# Shaping a minibinder against a CopG family transcriptional regulator

A methionine projects from one of the target's helices, offering a flexible, sulfur-containing side chain around which leucines and aromatic rings can gather. The target is a CopG family transcriptional regulator from the Cyanobacteriota/Melainabacteria group, possibly a single domain of it. None of these binders has been made or assayed; all structures and binding effects are predictions.

Target sequence: MKRQTATKVAKPKVSLDMSVIQRLDESLPLQTDEWNRAEQLLMQLTEFAPNSLVMEVVNAIAVYADDQARRGYILGQEDLAKELKQRVA

Starting 78-residue binder: MSFEALLELSDDFTLPELLEGFRIYRRVERLKRKIENGLIPDLDEAEAEAEKMFKSSDPIVQILRPEFEEYLEEVANA

Co-folded model of the target and the binder:
């Protein structure tokens, strides 16, 4: 079956929240030396817990880290905006 | 594939296989976000980028491949 992958997708208007998420996706690695080290330690947990529990922990930590990065970035933007507003006013 | 679907597979695969599958799952989700935000205007380019991720022989990754191809077809026809 011929796929129409050459068809252009209509470009949606990007919201501020999606702009932040995209910026972080571009800038923050999914894996670091620290994460790789954590994975080595997680391998030892399979002796004491089912794989499903280990993967739930892995996912919870990943979601927590992504959320903290987003919140920190927004907080930094808000602090800078407040400082600039005070200078102009 | 959702994270819940990956959990349903957790007893069928080793932890290294699940961890590699999870890493690629997150990269695919990031790529989907780029497509949905209009940052990859050519779906052939999106598929080429995804093929780098799907080089792995990991069984979870090989489940992700056809699901991503179906996603691209849905986007192209939306």
């Amino acid at each position: 079956m011929k796929r129409q992958t050459a068809t252009k997708v209509a470009k949606p208007k990007v919201s501020l929240d999606m702009s932040v998420i995209q910026r972080l996706d571009e800038s923050l690695p999914l894996q670091t030396d620290e994460w790789n080290r954590a994975e080595q330690l997680l391998m030892q947990l399979t002796e004491f817990a089912p794989n499903s529990l280990v993967m739930e922990v892995v996912n919870a930590i990943a979601v927590y880290a992504d959320d903290q990065a987003r919140r920190g970035y927004i907080l930094g933007q808000e602090d800078l905006a407040k400082e600039l507003k005070q200078r102009v006013a | 594939m959702s994270f819940e679907a990956l959990l349903e597979l957790s007893d069928d695969f080793t932890l290294p296989e699940l961890l590699e599958g999870f890493r690629i799952y997150r990269r695919v989700e990031r790529l989907k976000r780029k497509i949905e935000n209009g940052l990859i205007p050519d779906l052939d380019e999106a598929e080429a980028e995804a093929e780098k991720m799907f080089k792995s022989s990991d069984p979870i990754v090989q489940i992700l491949r056809p699901e991503f191809e179906e996603y691209l077809e849905e986007v192209a026809n939306a």

That methionine, target M55, is surrounded by binder F3 from helix 1 and L15, L18, L19 and F22 from helix 2. Farther along helix 2, binder arginines pair with target acids: R23 with E39, R26 with D66, and R30 and R33 with D25. This design is the first running best. Each mutant is built on the running best, and its changes are kept only if predicted binding improves.

## L18A+L19K+N37S+G38H

L18A+L19K+N37S+G38H — predicted call: far worse. In the starting design, binder L18 and L19 both cover target M55, and N37 meets target M18. The mutant cannot be placed reliably, so its contacts are unknown. Shortening one leucine and putting a charge in place of the other plausibly undermines the hydrophobic center.

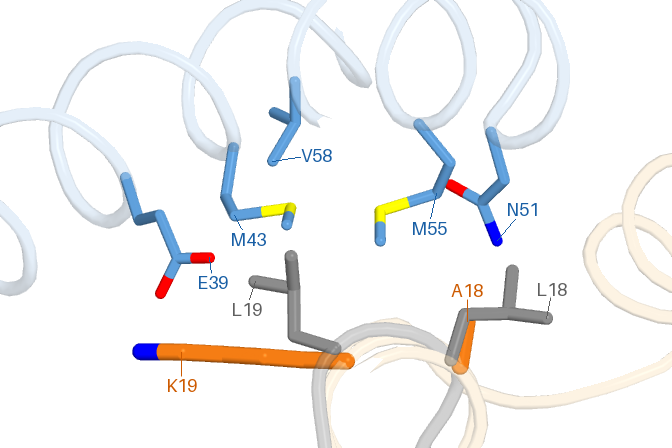
Binder L19K and L18A near target E39, N51, M55 and V58, with old side chains gray, new ones orange and target residues blue. In every panel, a dashed line is a polar contact in that particular model; some don't hold up in repeat predictions, and the text doesn't count them.

## F22Q+R23K+R33L+E69D

According to the prediction, F22Q+R23K+R33L+E69D makes the binder much worse at holding the target. The binder's F22 ring lies across target M55, V58, N59 and A62, a surface that glutamine only grazes. Binder K23 and L33 also lose the salt bridges to target E39 and D25, so both packing and charge pairing may contribute.

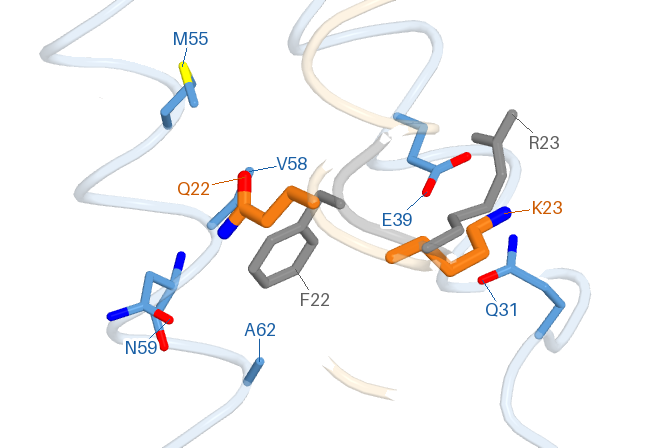
Binder F22Q and R23K beside target Q31, E39, M55, V58 and N59.

## F3Y+L7V+D44V+E47R

Given F3Y+L7V+D44V+E47R, the mutant is expected to fall short of the running best in binding the target. Binder Y3 keeps the old ring's contacts and adds a hydrogen bond to the backbone of target E56. Binder V7 still meets target S52 and E56, and the helix 3 changes lie off the interface. These contacts do not explain the decline.

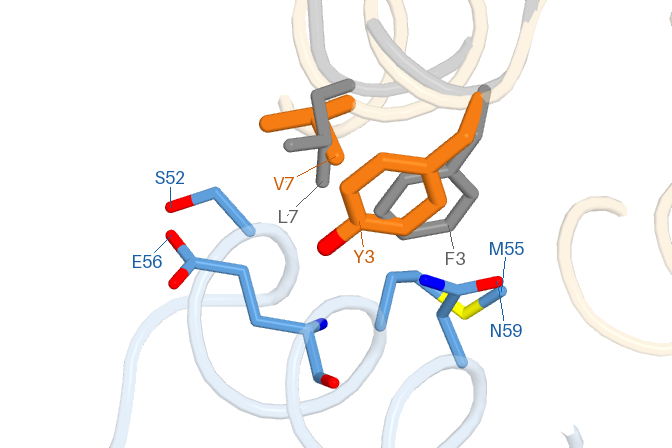
Binder F3Y and L7V with target S52, M55, E56 and N59.

## F3D+T14S+R27K+L43Y

For F3D+T14S+R27K+L43Y, the computed call is worse. Binder D3 hydrogen-bonds to target N59 but gives up the ring's packing against M55 and E56. Binder K27 only brushes target L30, and the unchanged R23 loses its salt bridge to target E39. A small acid is probably a poor substitute for a ring beside methionine and glutamate.

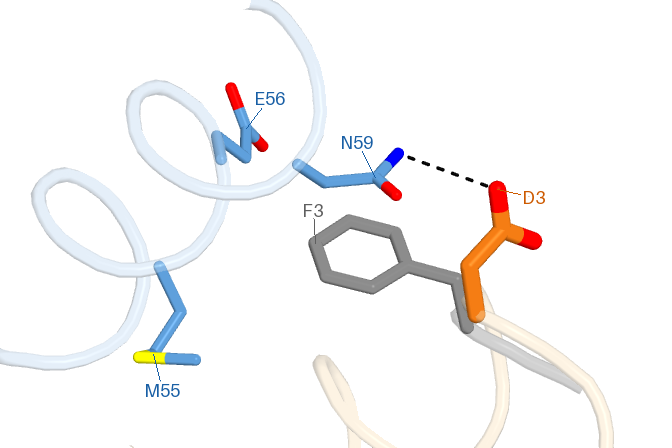
Binder F3D beside target M55, E56 and N59.

## L7I+S10V+R26K+E73P

The prediction is that L7I+S10V+R26K+E73P weakens the binder's hold. Binder K26 preserves the salt bridge to target D66, but I7 sits loosely against target S52 and E56. Binder positions 10 and 13 both lose their backbone hydrogen bonds to target N51, suggesting a poorer fit of helix 1 and the following loop. The proline may also disturb helix 4.

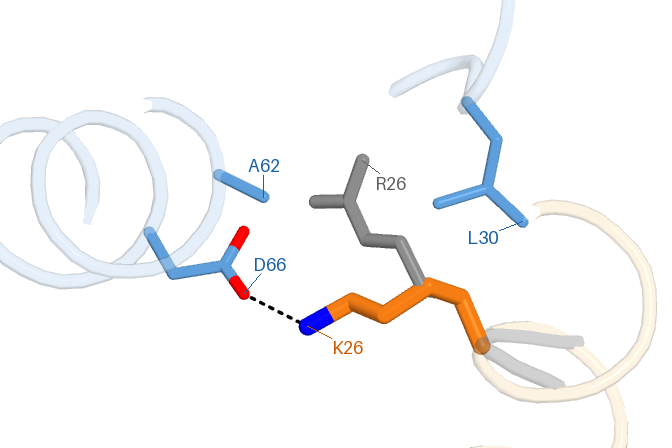
Binder R26K with target L30, A62 and D66.

## L15M+R26E+R30A+N37S

With L15M+R26E+R30A+N37S, binding is expected to fall far below that of the running best. Binder E26 puts a negative charge beside target D66, where there was a salt bridge. Binder A30 cannot reproduce arginine's salt bridge to target D25 or its hydrogen bonds to the D25 and L28 backbone. The pose shifts, and although binder M15 reaches additional target residues, the lost arginines probably matter more.

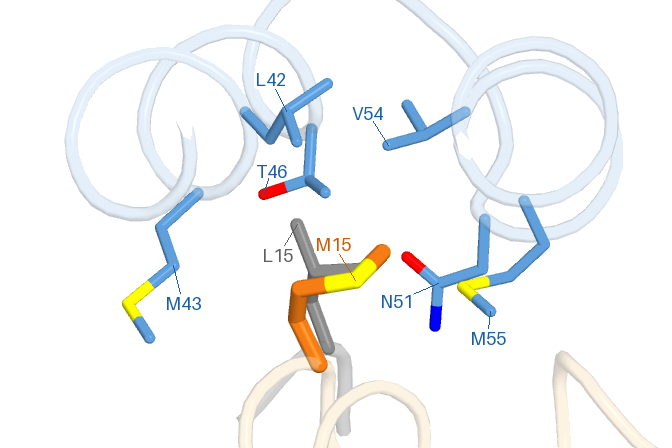
Binder L15M among target M43, T46, N51, V54 and M55.

## F22V+R33K+E47Q+L72M

F22V+R33K+E47Q+L72M — modelled call: worse. Binder V22 retains target M55 but no longer reaches V58, N59 or A62, while binder K33 loses hold of target I21 and D25. Position 22 seems to need a ring's reach as well as hydrophobic character, though this mutant does not isolate it.

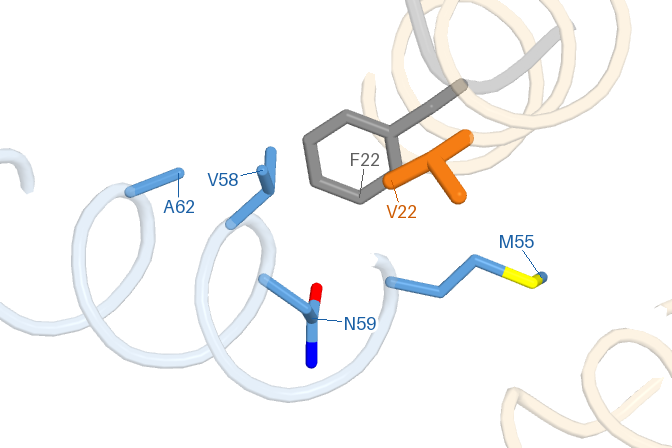
Binder F22V facing target M55, V58, N59 and A62.

## L15E+L19I+D44V+E73R

According to the prediction, L15E+L19I+D44V+E73R leaves the binder worse at holding the target. Binder positions 15 and 19 both leave target M55 as the pose shifts: E15 lies against target M43 and Q44, and I19 against target Q40 and M43. The cost of burying a carboxylate in a nonpolar patch may drive this rearrangement.

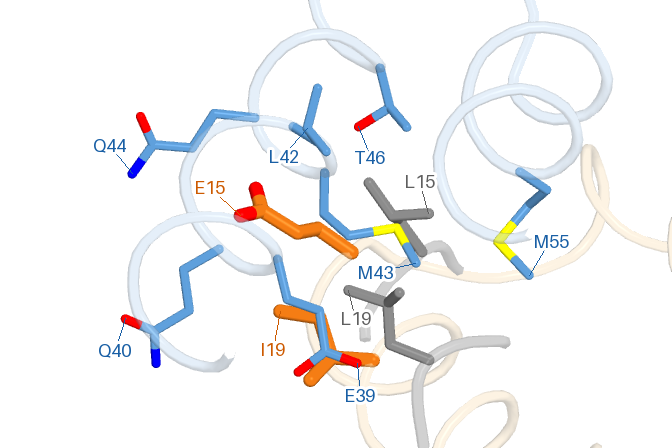
Binder L15E and L19I near target Q40, M43, Q44 and M55.

## F3L+L19V+R30K+E73N

Given F3L+L19V+R30K+E73N, the mutant is expected to bind far less well than the running best. No dependable bound arrangement emerges. The changes look conservative, but they shrink binder F3 and L19, both neighbors of target M55. Lysine also lacks the forked guanidinium group of binder R30, which engages target D25 and L28. Preserving chemical class may not be enough here.

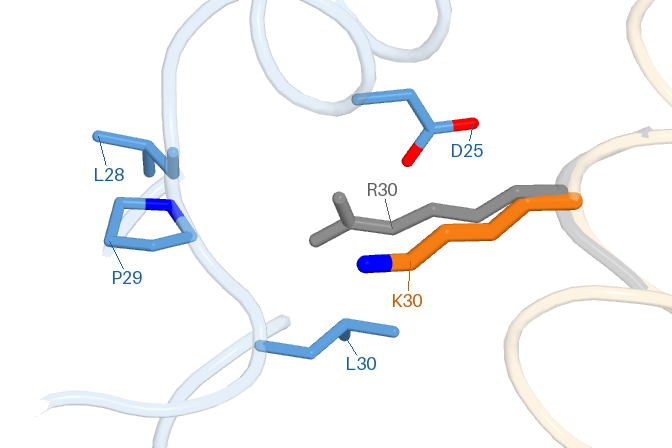
Binder R30K, laid onto the earlier design's pose, near target D25, L28 and L30.

## L15R+R26D+D42F+E47D

For L15R+R26D+D42F+E47D, the predicted call is far worse. Binder R15 finds hydrogen bonds to target N51 and the backbone of L42 and A49. However, the binder moves, its L19 leaves target M55 and V58, and its D26 cannot pair with target D66. The new polar bonds apparently fail to repay those losses.

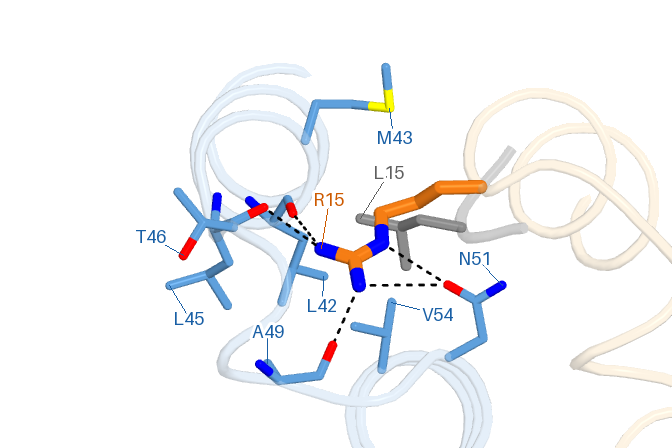
Binder L15R among target L42, M43, A49, N51 and V54.

## L39F+P41E

According to the prediction, L39F+P41E makes the binder better at holding the target. Both changes sit in the loop after helix 2. Binder F39 keeps leucine's contact with target Q22 and extends to V14, while binder E41 forms a salt bridge with target K11 where proline had no lasting partner. Either could help by widening the interface. This mutant becomes the running best.

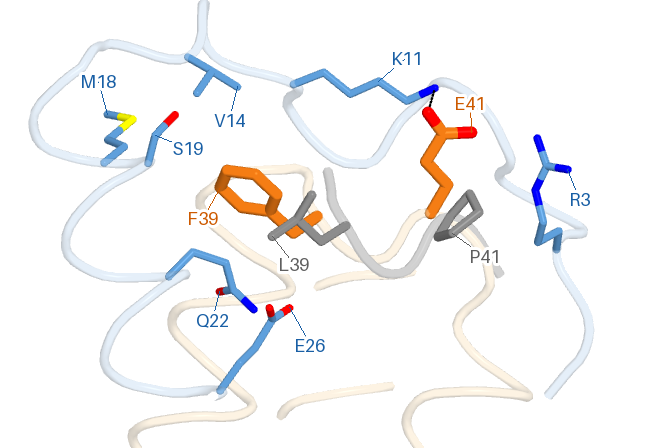
Binder L39F and P41E with target K11, V14, M18 and Q22.

## F3H+G38W+D44F+L72V

With F3H+G38W+D44F+L72V, expected binding falls well short of the running best. Binder H3 holds target N59 but lets go of M55 and E56. The bulky binder W38 and F44 find no steady partners, and in the altered pose F39 leaves target V14 and Q22. Loosening at both ends of the interface is a likely cause.

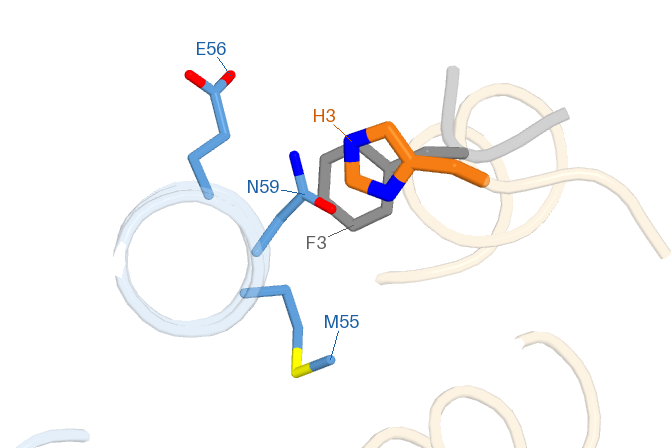
Binder F3H near target M55, E56 and N59.

## F22Y+K32R+N37G+A48R

F22Y+K32R+N37G+A48R — computed call: better. Binder Y22 preserves the ring's contacts with target M55, V58, N59 and A62 and adds a hydrogen bond to N59. That is a plausible source of the gain, though it is not isolated. Binder R32 and R48 stay off the target, G37 only skims it, and E41 loses target K11. All four changes join the running best.

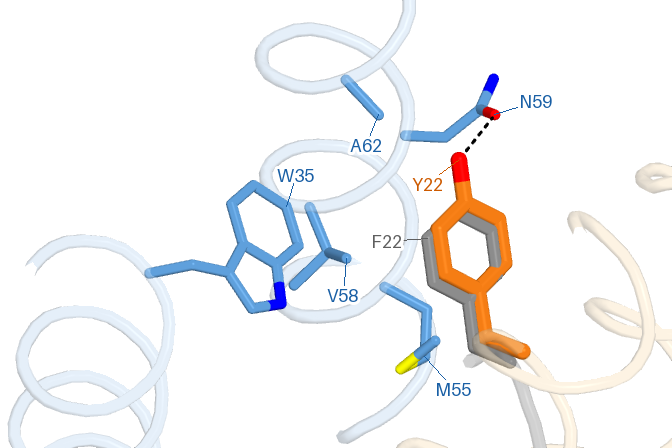
Binder F22Y with target W35, M55, V58, N59 and A62.

## L7Y+S10D+L19E+L43Q

The prediction is that L7Y+S10D+L19E+L43Q greatly weakens the binder's hold. In the running best, binder L19 nestles among target E39, M43, M55 and V58, while L7 and S10 flank target S52. The mutant's placement is too uncertain to read, but glutamate at position 19 would presumably face both nonpolar neighbors and a like charge.

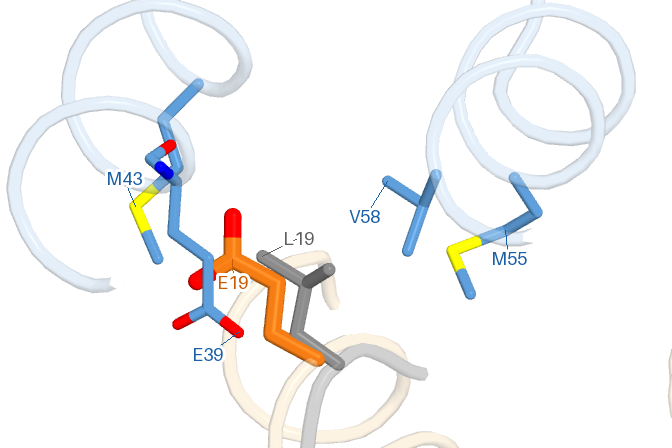
Binder L19E, laid onto the earlier design's pose, among target E39, M43, M55 and V58.

## F13Q+R23H+G37S+E73Y

Given F13Q+R23H+G37S+E73Y, the mutant is expected to trail the running best in binding. Binder Q13 keeps the backbone hydrogen bond to target N51. Binder H23 trades the salt bridge with target E39 for hydrogen bonds to Q31 and E39. The pose also changes, drawing binder F3 and L7 off target E56, so some of the cost may arise along helix 1.

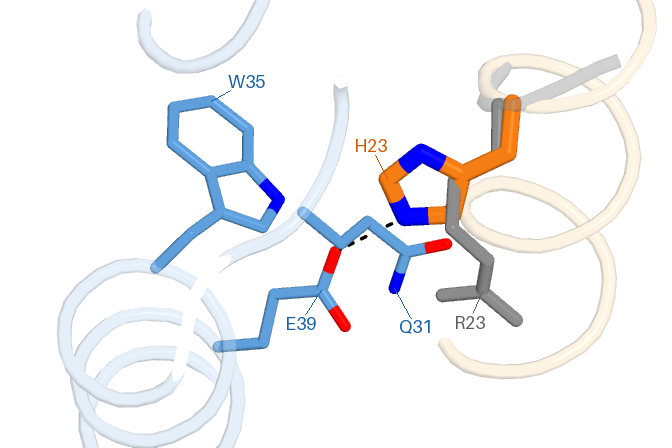
Binder R23H beside target Q31, W35 and E39.

## L6F+Y25F+R27E+D42S

For L6F+Y25F+R27E+D42S, the modelled call is better. Binder F6 only grazes target M55, as leucine did, E27 draws back from target L30, and F25 and S42 have no steady target partners. Binder L15 gains target T46 and R23 gains target L30, but the salt bridge to target E39 and some central packing disappear. The contacts offer no clear explanation. This mutant becomes the running best.

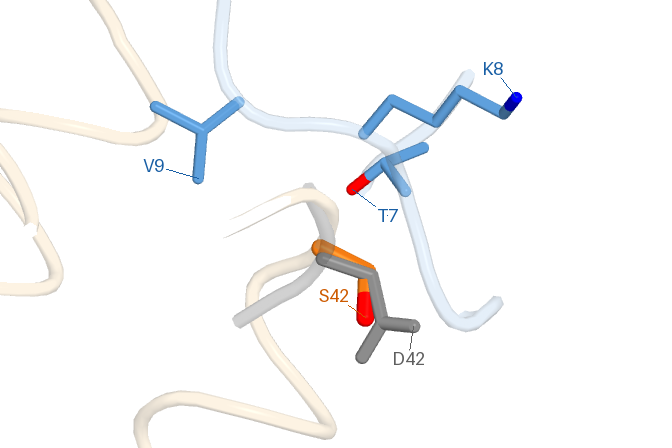
Binder D42S with target T7, K8 and V9.

## L19Q+Y22F+R30G+E36K

According to the prediction, L19Q+Y22F+R30G+E36K makes the binder far worse at holding the target. No trustworthy complex emerges. Phenylalanine at binder position 22 supported a defined pose earlier, so suspicion falls more on the polar Q19 beside target M43 and M55, and on G30. Glycine removes the side chain that held target D25 and L28 and may destabilize helix 2.

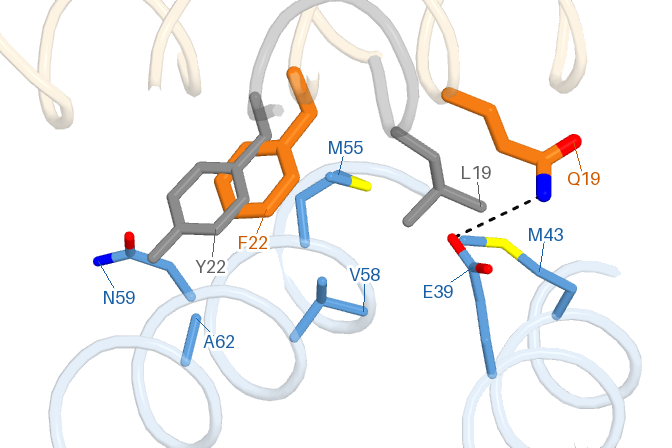
Binder Y22F and L19Q near target E39, M43, M55 and N59.

## The resulting design and what the target wants

The best design overall combines L39F+P41E, F22Y+K32R+N37G+A48R and L6F+Y25F+R27E+D42S. It is predicted to bind far better than the start, with a confidently modelled interface.

Final sequence: MSFEAFLELSDDFTLPELLEGYRIFREVERLRRKIEGGFIESLDEAEREAEKMFKSSDPIVQILRPEFEEYLEEVANA

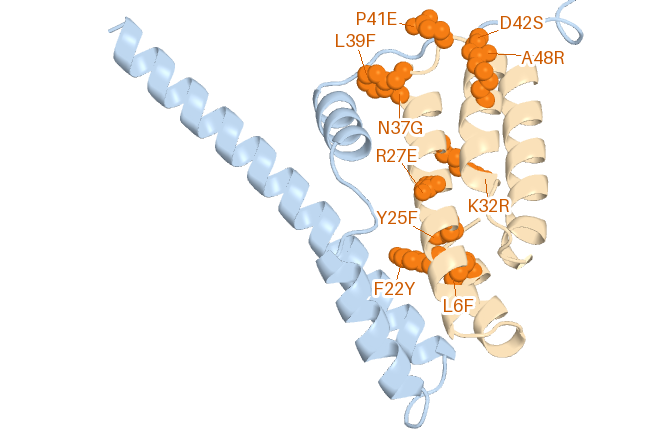
The final complex, with the target pale blue, the binder pale orange and side chains that differ from the start as orange spheres.

Because the changes came in groups, preferences at single positions are inferences. The predictions favor a hydrophobic center, with binder L15, L18 and L19 covering the patch formed by target M43, V54 and M55. Position 22 suits an aromatic ring, and tyrosine there can also hydrogen-bond to target N59. Alongside, they favor binder F3 and L7 against target E56, with the backbone at binder position 13 holding target N51.

Beyond this center, the predictions favor arginines at binder positions 26, 30 and 33, facing target D66 and D25, with R30 also bonding to the target backbone. The salt bridges to target E39 and K11 appear dispensable. At the edge, binder F39 usefully covers target V14, M18 and Q22.

They disfavor charge at binder positions 15 and 19, acids at 26, and loss of the ring at 22. Every mutant that replaces binder F3, L19 or R30 has poorer predicted binding, even when the replacement is chemically similar. The favored approach is to preserve these anchors and add contacts around them without shifting the binder's pose.